# Side-chain substitutions in a minibinder against NADPH-dependent 7-cyano-7-deazaguanine reductase

The target, NADPH-dependent 7-cyano-7-deazaguanine reductase: MTGIREGEKELSLLGSKTEYRNDYAPEVLEAFTNKHQENDYWVRFNCPEFTSLCPITGQPDFATIYINYIPDVKMVESKSLKLYLFSFRNHGAFHEDCVNIIMKDLIALMQPRYIEVWGDFTPRGGISIVPFCNYGKPGSRYELLAEKRMETHH

The starting design, a 64-residue minibinder: MRRFTVEEFYLYRIELARLRGSIELLRYVLRDLEEDYRDGEIDPEDYERLKRAIREAIRELERR

The site on the target comprised a loop from Ser16 to Asp23, further loop residues Pro48, Glu49 and Thr122, strand residues Thr51, Phe62 and Ala63, and helical residues Lys82, Phe86 and Arg89. Every structure and binding outcome described here was computed, not measured.

## Round 1: Arg20Phe

The Arg20Phe variant, set against the starting design, was a weaker predicted binder. It exchanged a flexible cation in the binder's first helix for an aromatic ring. Neither design could be placed reliably on the target, so contacts could not explain the loss. The starting design remained the running best.

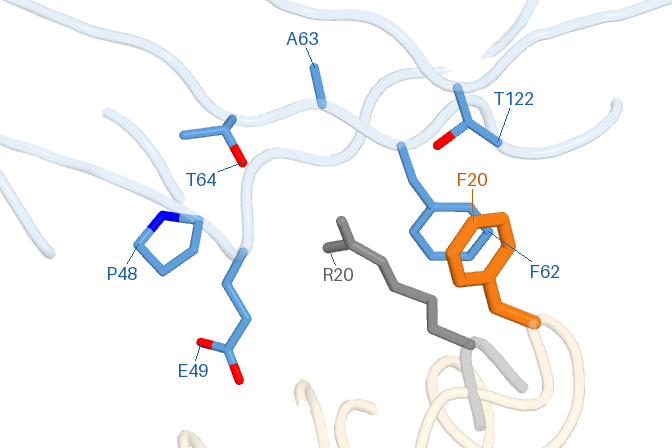
Arg20Phe with the old side chain in gray, the new one in orange, and target residues including Pro48, Glu49 and Phe62 in blue. Each close-up shows one of several predicted models, with close polar atoms joined by dashes; only those that persist from model to model count as bonds in the text.

## Round 2: Arg3Tyr

For Arg3Tyr, the predicted result was parity with the running best. The new tyrosine, in the binder's N-terminal loop, lay against target Glu19 and Arg21, whereas the starting design offered no dependable contacts for comparison. This packing brought no evident advantage, and Arg3 stayed.

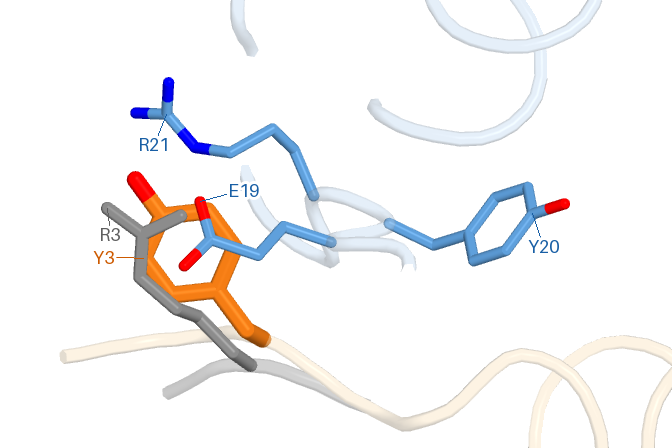
Arg3Tyr beside target Glu19, Tyr20 and Arg21.

## Round 3: Phe9Asn + Leu16Asn

Predicted binding with Phe9Asn + Leu16Asn improved greatly. With two hydrophobic side chains in its first helix replaced by small amides, the binder now took up a defined position, Asn9 against target Tyr20 and Asn16 against target Phe62. Compact polar groups may have let the helix settle closer, though neither substitution could be credited alone. Both were carried forward.

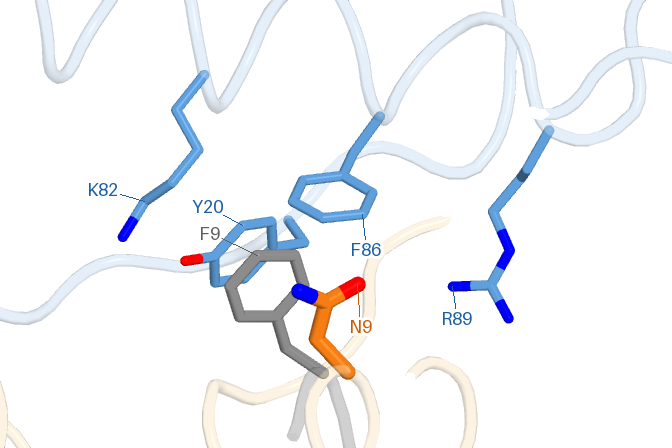
Phe9Asn with target Tyr20, Lys82, Phe86 and Arg89.

## Round 4: Arg2Thr

The Arg2Thr variant was compared with the running best, and its modelled binding was judged equivalent. In the binder's loop, Arg2 had made a main-chain hydrogen bond with target Asn22 and a salt bridge with target Asp23. Threonine only grazed Asn22, while binder Asn9 gained a hydrogen bond to target Arg89. Either the changes offset each other or the arginine's contacts mattered little. Arg2 was retained.

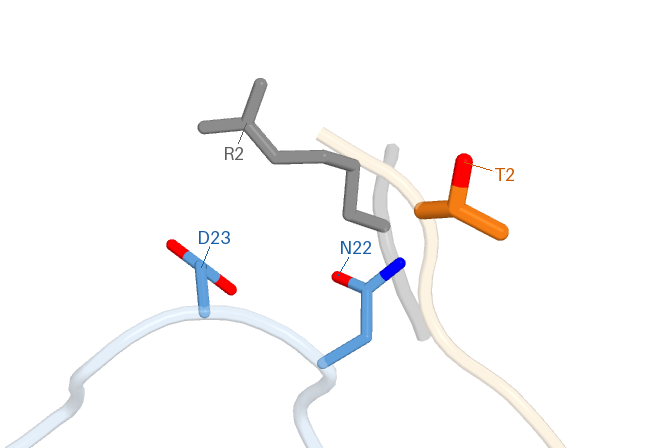
Arg2Thr beside target Asn22 and Asp23.

## Round 5: Asn9Trp

The outcome of Asn9Trp was a large loss of predicted binding. Binder Asn9 had rested on target Tyr20, but with tryptophan there the binder had no well-defined placement. A bulky ring probably fitted this spot poorly, as the original phenylalanine may have. The substitution was dropped.

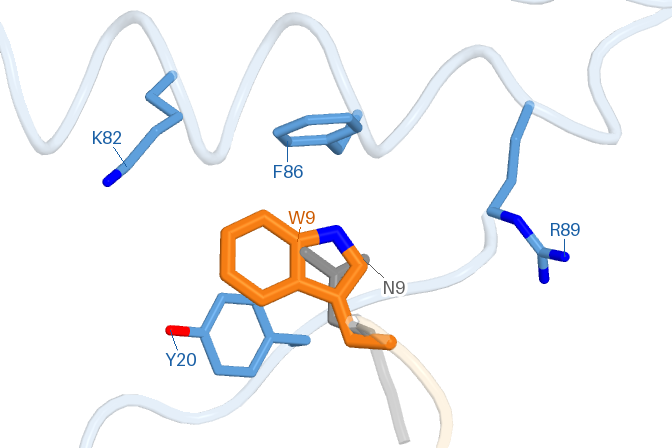
Asn9Trp with target Tyr20, Lys82, Phe86 and Arg89.

## Round 6: Val29Asn

The Val29Asn variant, set against the running best, was a stronger predicted binder. Valine, in the binder's second helix, had scarcely reached target Glu49, whereas asparagine hydrogen-bonded to it. An amide can donate a hydrogen bond to a carboxylate, as valine's side chain cannot, which plausibly explained the gain. Binder Asn9 also acquired a hydrogen bond to target Arg89. This variant became the running best.

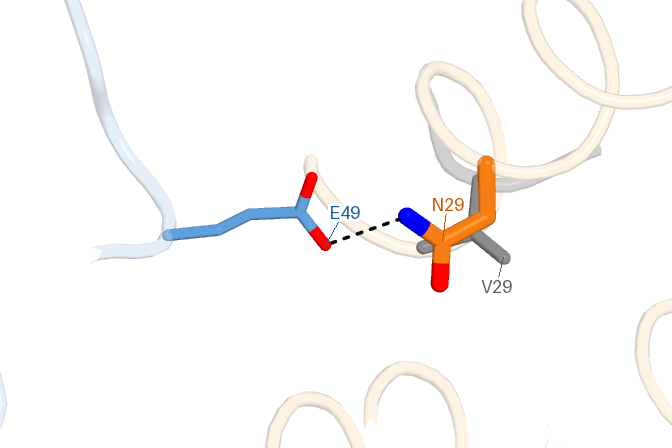
Val29Asn next to target Glu49.

## Round 7: Tyr12Trp

For Tyr12Trp, the computed result was a gain in binding over the running best. Tyrosine, in the binder's first helix, had leaned on target Arg89. Tryptophan kept that contact and extended to target Thr51 and Phe86. The broader indole seemed to cover this patch more fully, outweighing the lost contact between binder Leu19 and target Phe62. Trp12 was carried forward.

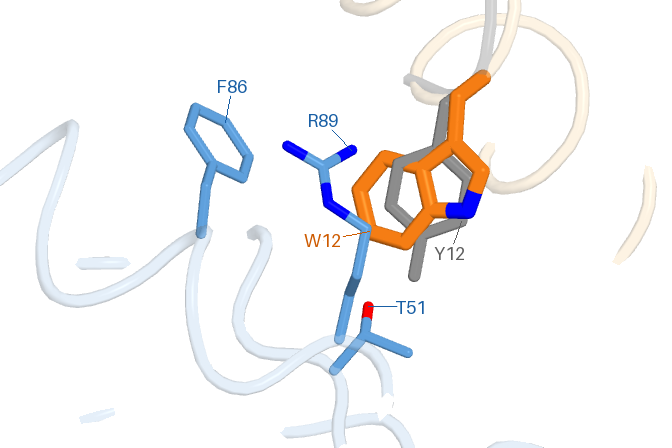
Tyr12Trp with target Thr51, Phe86 and Arg89.

## Round 8: Asp32Gln

Predicted binding with Asp32Gln worsened. Asp32, in the binder's second helix, had formed a salt bridge with target Lys82, and neutral glutamine found no consistent partner. The bridge from binder Asp36 to the same lysine also disappeared, suggesting that the charge at position 32 helped hold this stretch of helix against the target. Asp32 stayed.

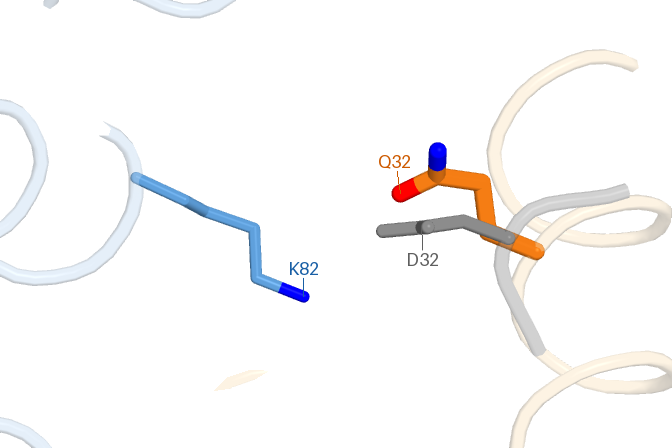
Asp32Gln and target Lys82.

## Round 9: Phe4Tyr + Asn29Asp

The Phe4Tyr + Asn29Asp variant was compared with the running best, and its modelled binding was judged worse. In the binder's loop, Tyr4 kept phenylalanine's main-chain hydrogen bond to target Tyr20 and its packing against target Asn22 and Arg89, and added packing against target Tyr20 and Arg21. Binder Asp29, however, put a negative charge beside target Glu49, where there had been a hydrogen bond.

Elsewhere, binder Arg13 came to rest against Glu49, and binder Asn9 lost its bond to Arg89. Repulsion between the carboxylates was a likely cause of the decline, but the substitutions were not tested separately. Neither was kept.

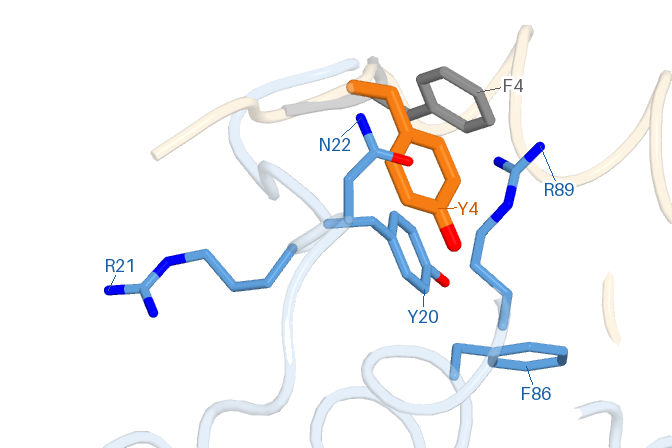
Phe4Tyr with target Tyr20, Arg21, Asn22, Phe86 and Arg89.

## Round 10: Asn16Tyr

The outcome of Asn16Tyr was a steep loss of predicted binding. Binder Asn16 had sat against target Phe62, and the tyrosine variant could not be positioned with any certainty. The original leucine had also belonged to an unplaced design, so a small polar residue appeared to suit this position. Asn16 was retained.

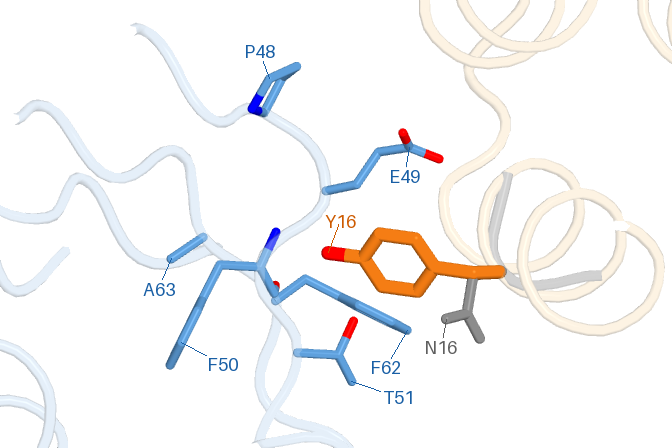
Asn16Tyr, laid onto the earlier design's pose, with target residues including Pro48, Glu49, Thr51 and Phe62.

## Round 11: Phe4Trp

The Phe4Trp variant, set against the running best, was predicted to be an equivalent binder. Tryptophan reproduced the main-chain hydrogen bond to target Tyr20 and the packing against target Asn22 and Arg89, so the loop apparently had room for a larger ring. A new salt bridge between binder Asp43 and target Lys17 brought no clear benefit, and Phe4 stayed.

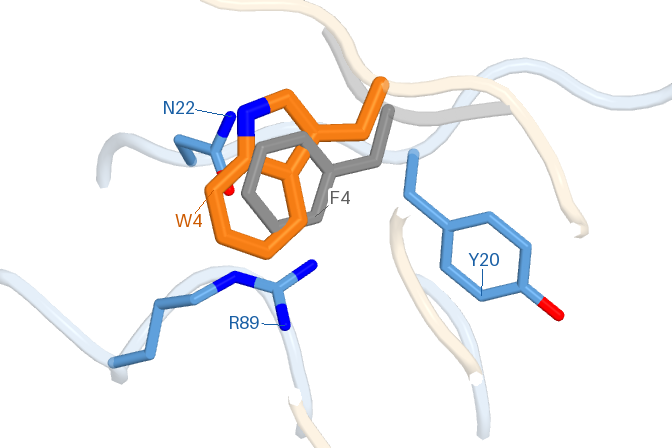
Phe4Trp beside target Tyr20, Asn22 and Arg89.

## Round 12: Asn9Ile

For Asn9Ile, the computed result was a large loss of binding relative to the running best. Binder Asn9 had touched target Tyr20 and hydrogen-bonded to target Arg89, whereas the variant gave no trustworthy complex. Isoleucine is much smaller than tryptophan, so bulk alone seemed an incomplete explanation at this position, and polarity probably mattered too. The substitution was discarded.

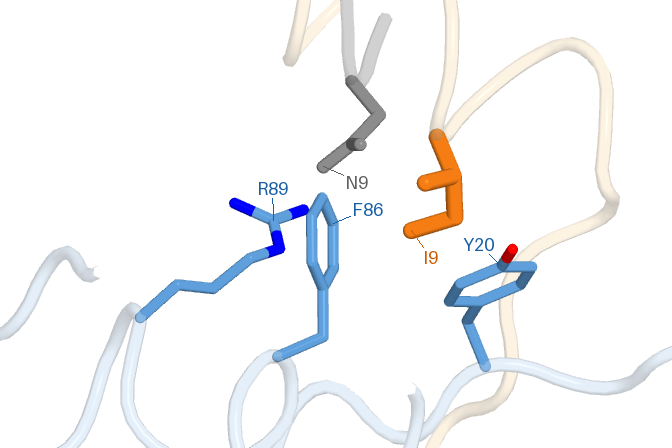
Asn9Ile with target Tyr20, Phe86 and Arg89.

## Round 13: Asp32Arg

Predicted binding with Asp32Arg worsened sharply. A cation replaced the binder carboxylate that had paired with target Lys82, and the binder's placement became uncertain. Removing the charge had hurt and reversing it hurt more, a progression consistent with attraction to the lysine turning into repulsion. Asp32 was kept.

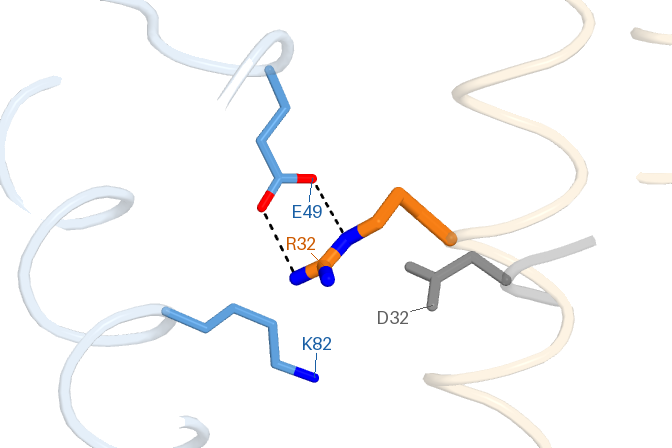
Asp32Arg with target Glu49 and Lys82.

## Round 14: Arg20His

The Arg20His variant was compared with the running best, and its modelled binding was judged far worse. Binder Arg20 had lain against target Phe62 while hydrogen-bonding to the backbone of target Pro48. Histidine preserved only the packing, presumably because it was too short to make the bond. Arg20 stayed.

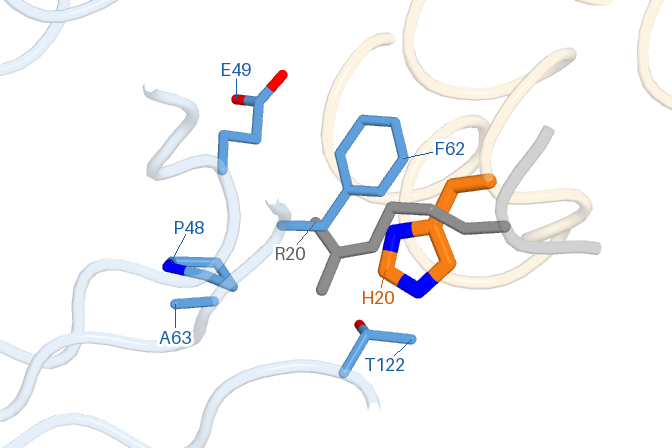
Arg20His with target Pro48, Glu49, Phe62, Ala63 and Thr122.

## Round 15: Phe4Ile + Trp12Asp

The outcome of Phe4Ile + Trp12Asp was a large loss of predicted binding. Binder Ile4 kept the main-chain bond to target Tyr20 and the contact with target Asn22, but packed against Tyr20 in place of target Arg89. Binder Asp12 still touched Arg89 and formed a salt bridge with it, yet gave up target Thr51 and Phe86.

Binder Asn9 also lost its bond to Arg89, while binder Arg13 and Leu19 gained packing against target Glu49 and Phe62, respectively. The new contacts apparently could not replace those of the aromatic rings, although each substitution's share was unknown. Both were dropped.

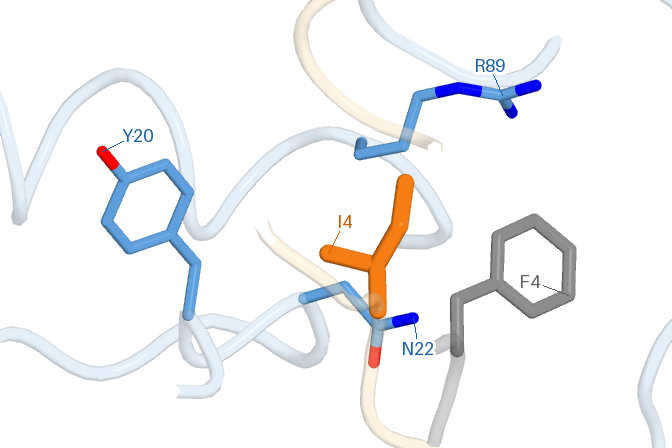
Phe4Ile beside target Tyr20, Asn22 and Arg89.

## Round 16: Arg20Ser

The Arg20Ser variant, set against the running best, was a much weaker predicted binder. Serine lost both the hydrogen bond to target Pro48 and the packing against target Phe62, and was not adopted. Phenylalanine, histidine and serine had all fallen short of arginine, suggesting that this position needed both length and a hydrogen-bond donor.

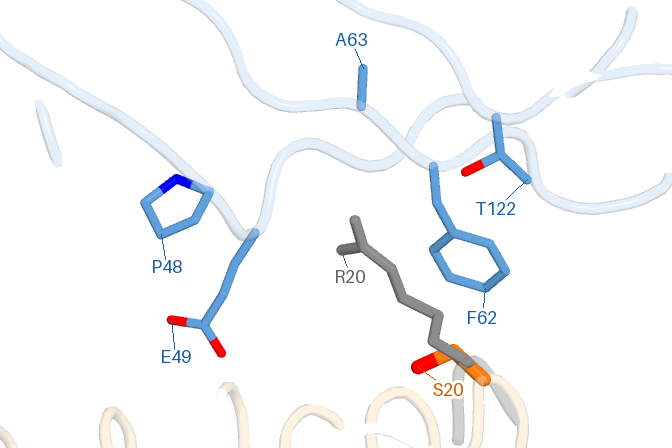
Arg20Ser with target Pro48, Glu49, Phe62, Ala63 and Thr122.

## The final design and what the predictions favored

The best design came from round 7 and carried Phe9Asn + Tyr12Trp + Leu16Asn + Val29Asn. Its predicted binding was far better than that of the starting design, and its interface was modelled with confidence.

Its sequence: MRRFTVEENYLWRIENARLRGSIELLRYNLRDLEEDYRDGEIDPEDYERLKRAIREAIRELERR

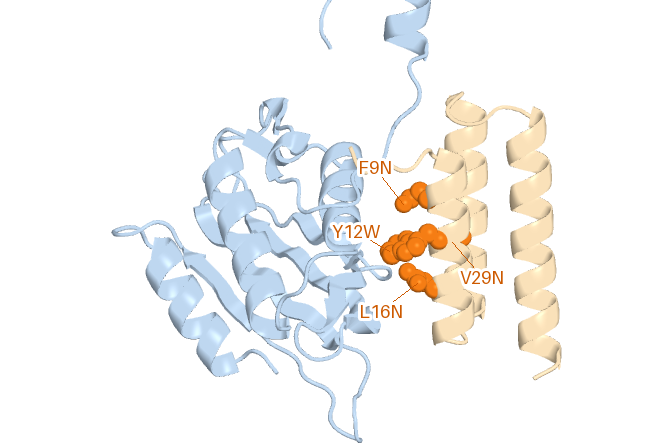
The whole final complex, with the target in pale blue, the binder in pale orange, and side chains that differ from the start as orange spheres.

On the binder's first helix, the predictions favored small polar residues at positions 9 and 16: asparagine facing target Tyr20 and Arg89, and asparagine facing target Phe62. Between them they favored a broad aromatic, Trp12, across target Thr51, Phe86 and Arg89. Position 20 did best with arginine, which reached both target Phe62 and the backbone of target Pro48.

On the second helix, they favored a neutral hydrogen-bond donor at position 29 for target Glu49, and an acid at position 32 for target Lys82, which binder Asp36 also engaged. The binder's N-terminal loop paired its backbone with target Tyr20 and Asn22 and was more tolerant, accepting threonine at position 2 and tryptophan at position 4.

The predictions disfavored hydrophobic residues at binder position 9, a bulky ring at 16, shorter side chains at 20, and a neutral or positive residue at 32. Acids at 12 and 29 also looked best avoided, though that evidence came only from paired substitutions.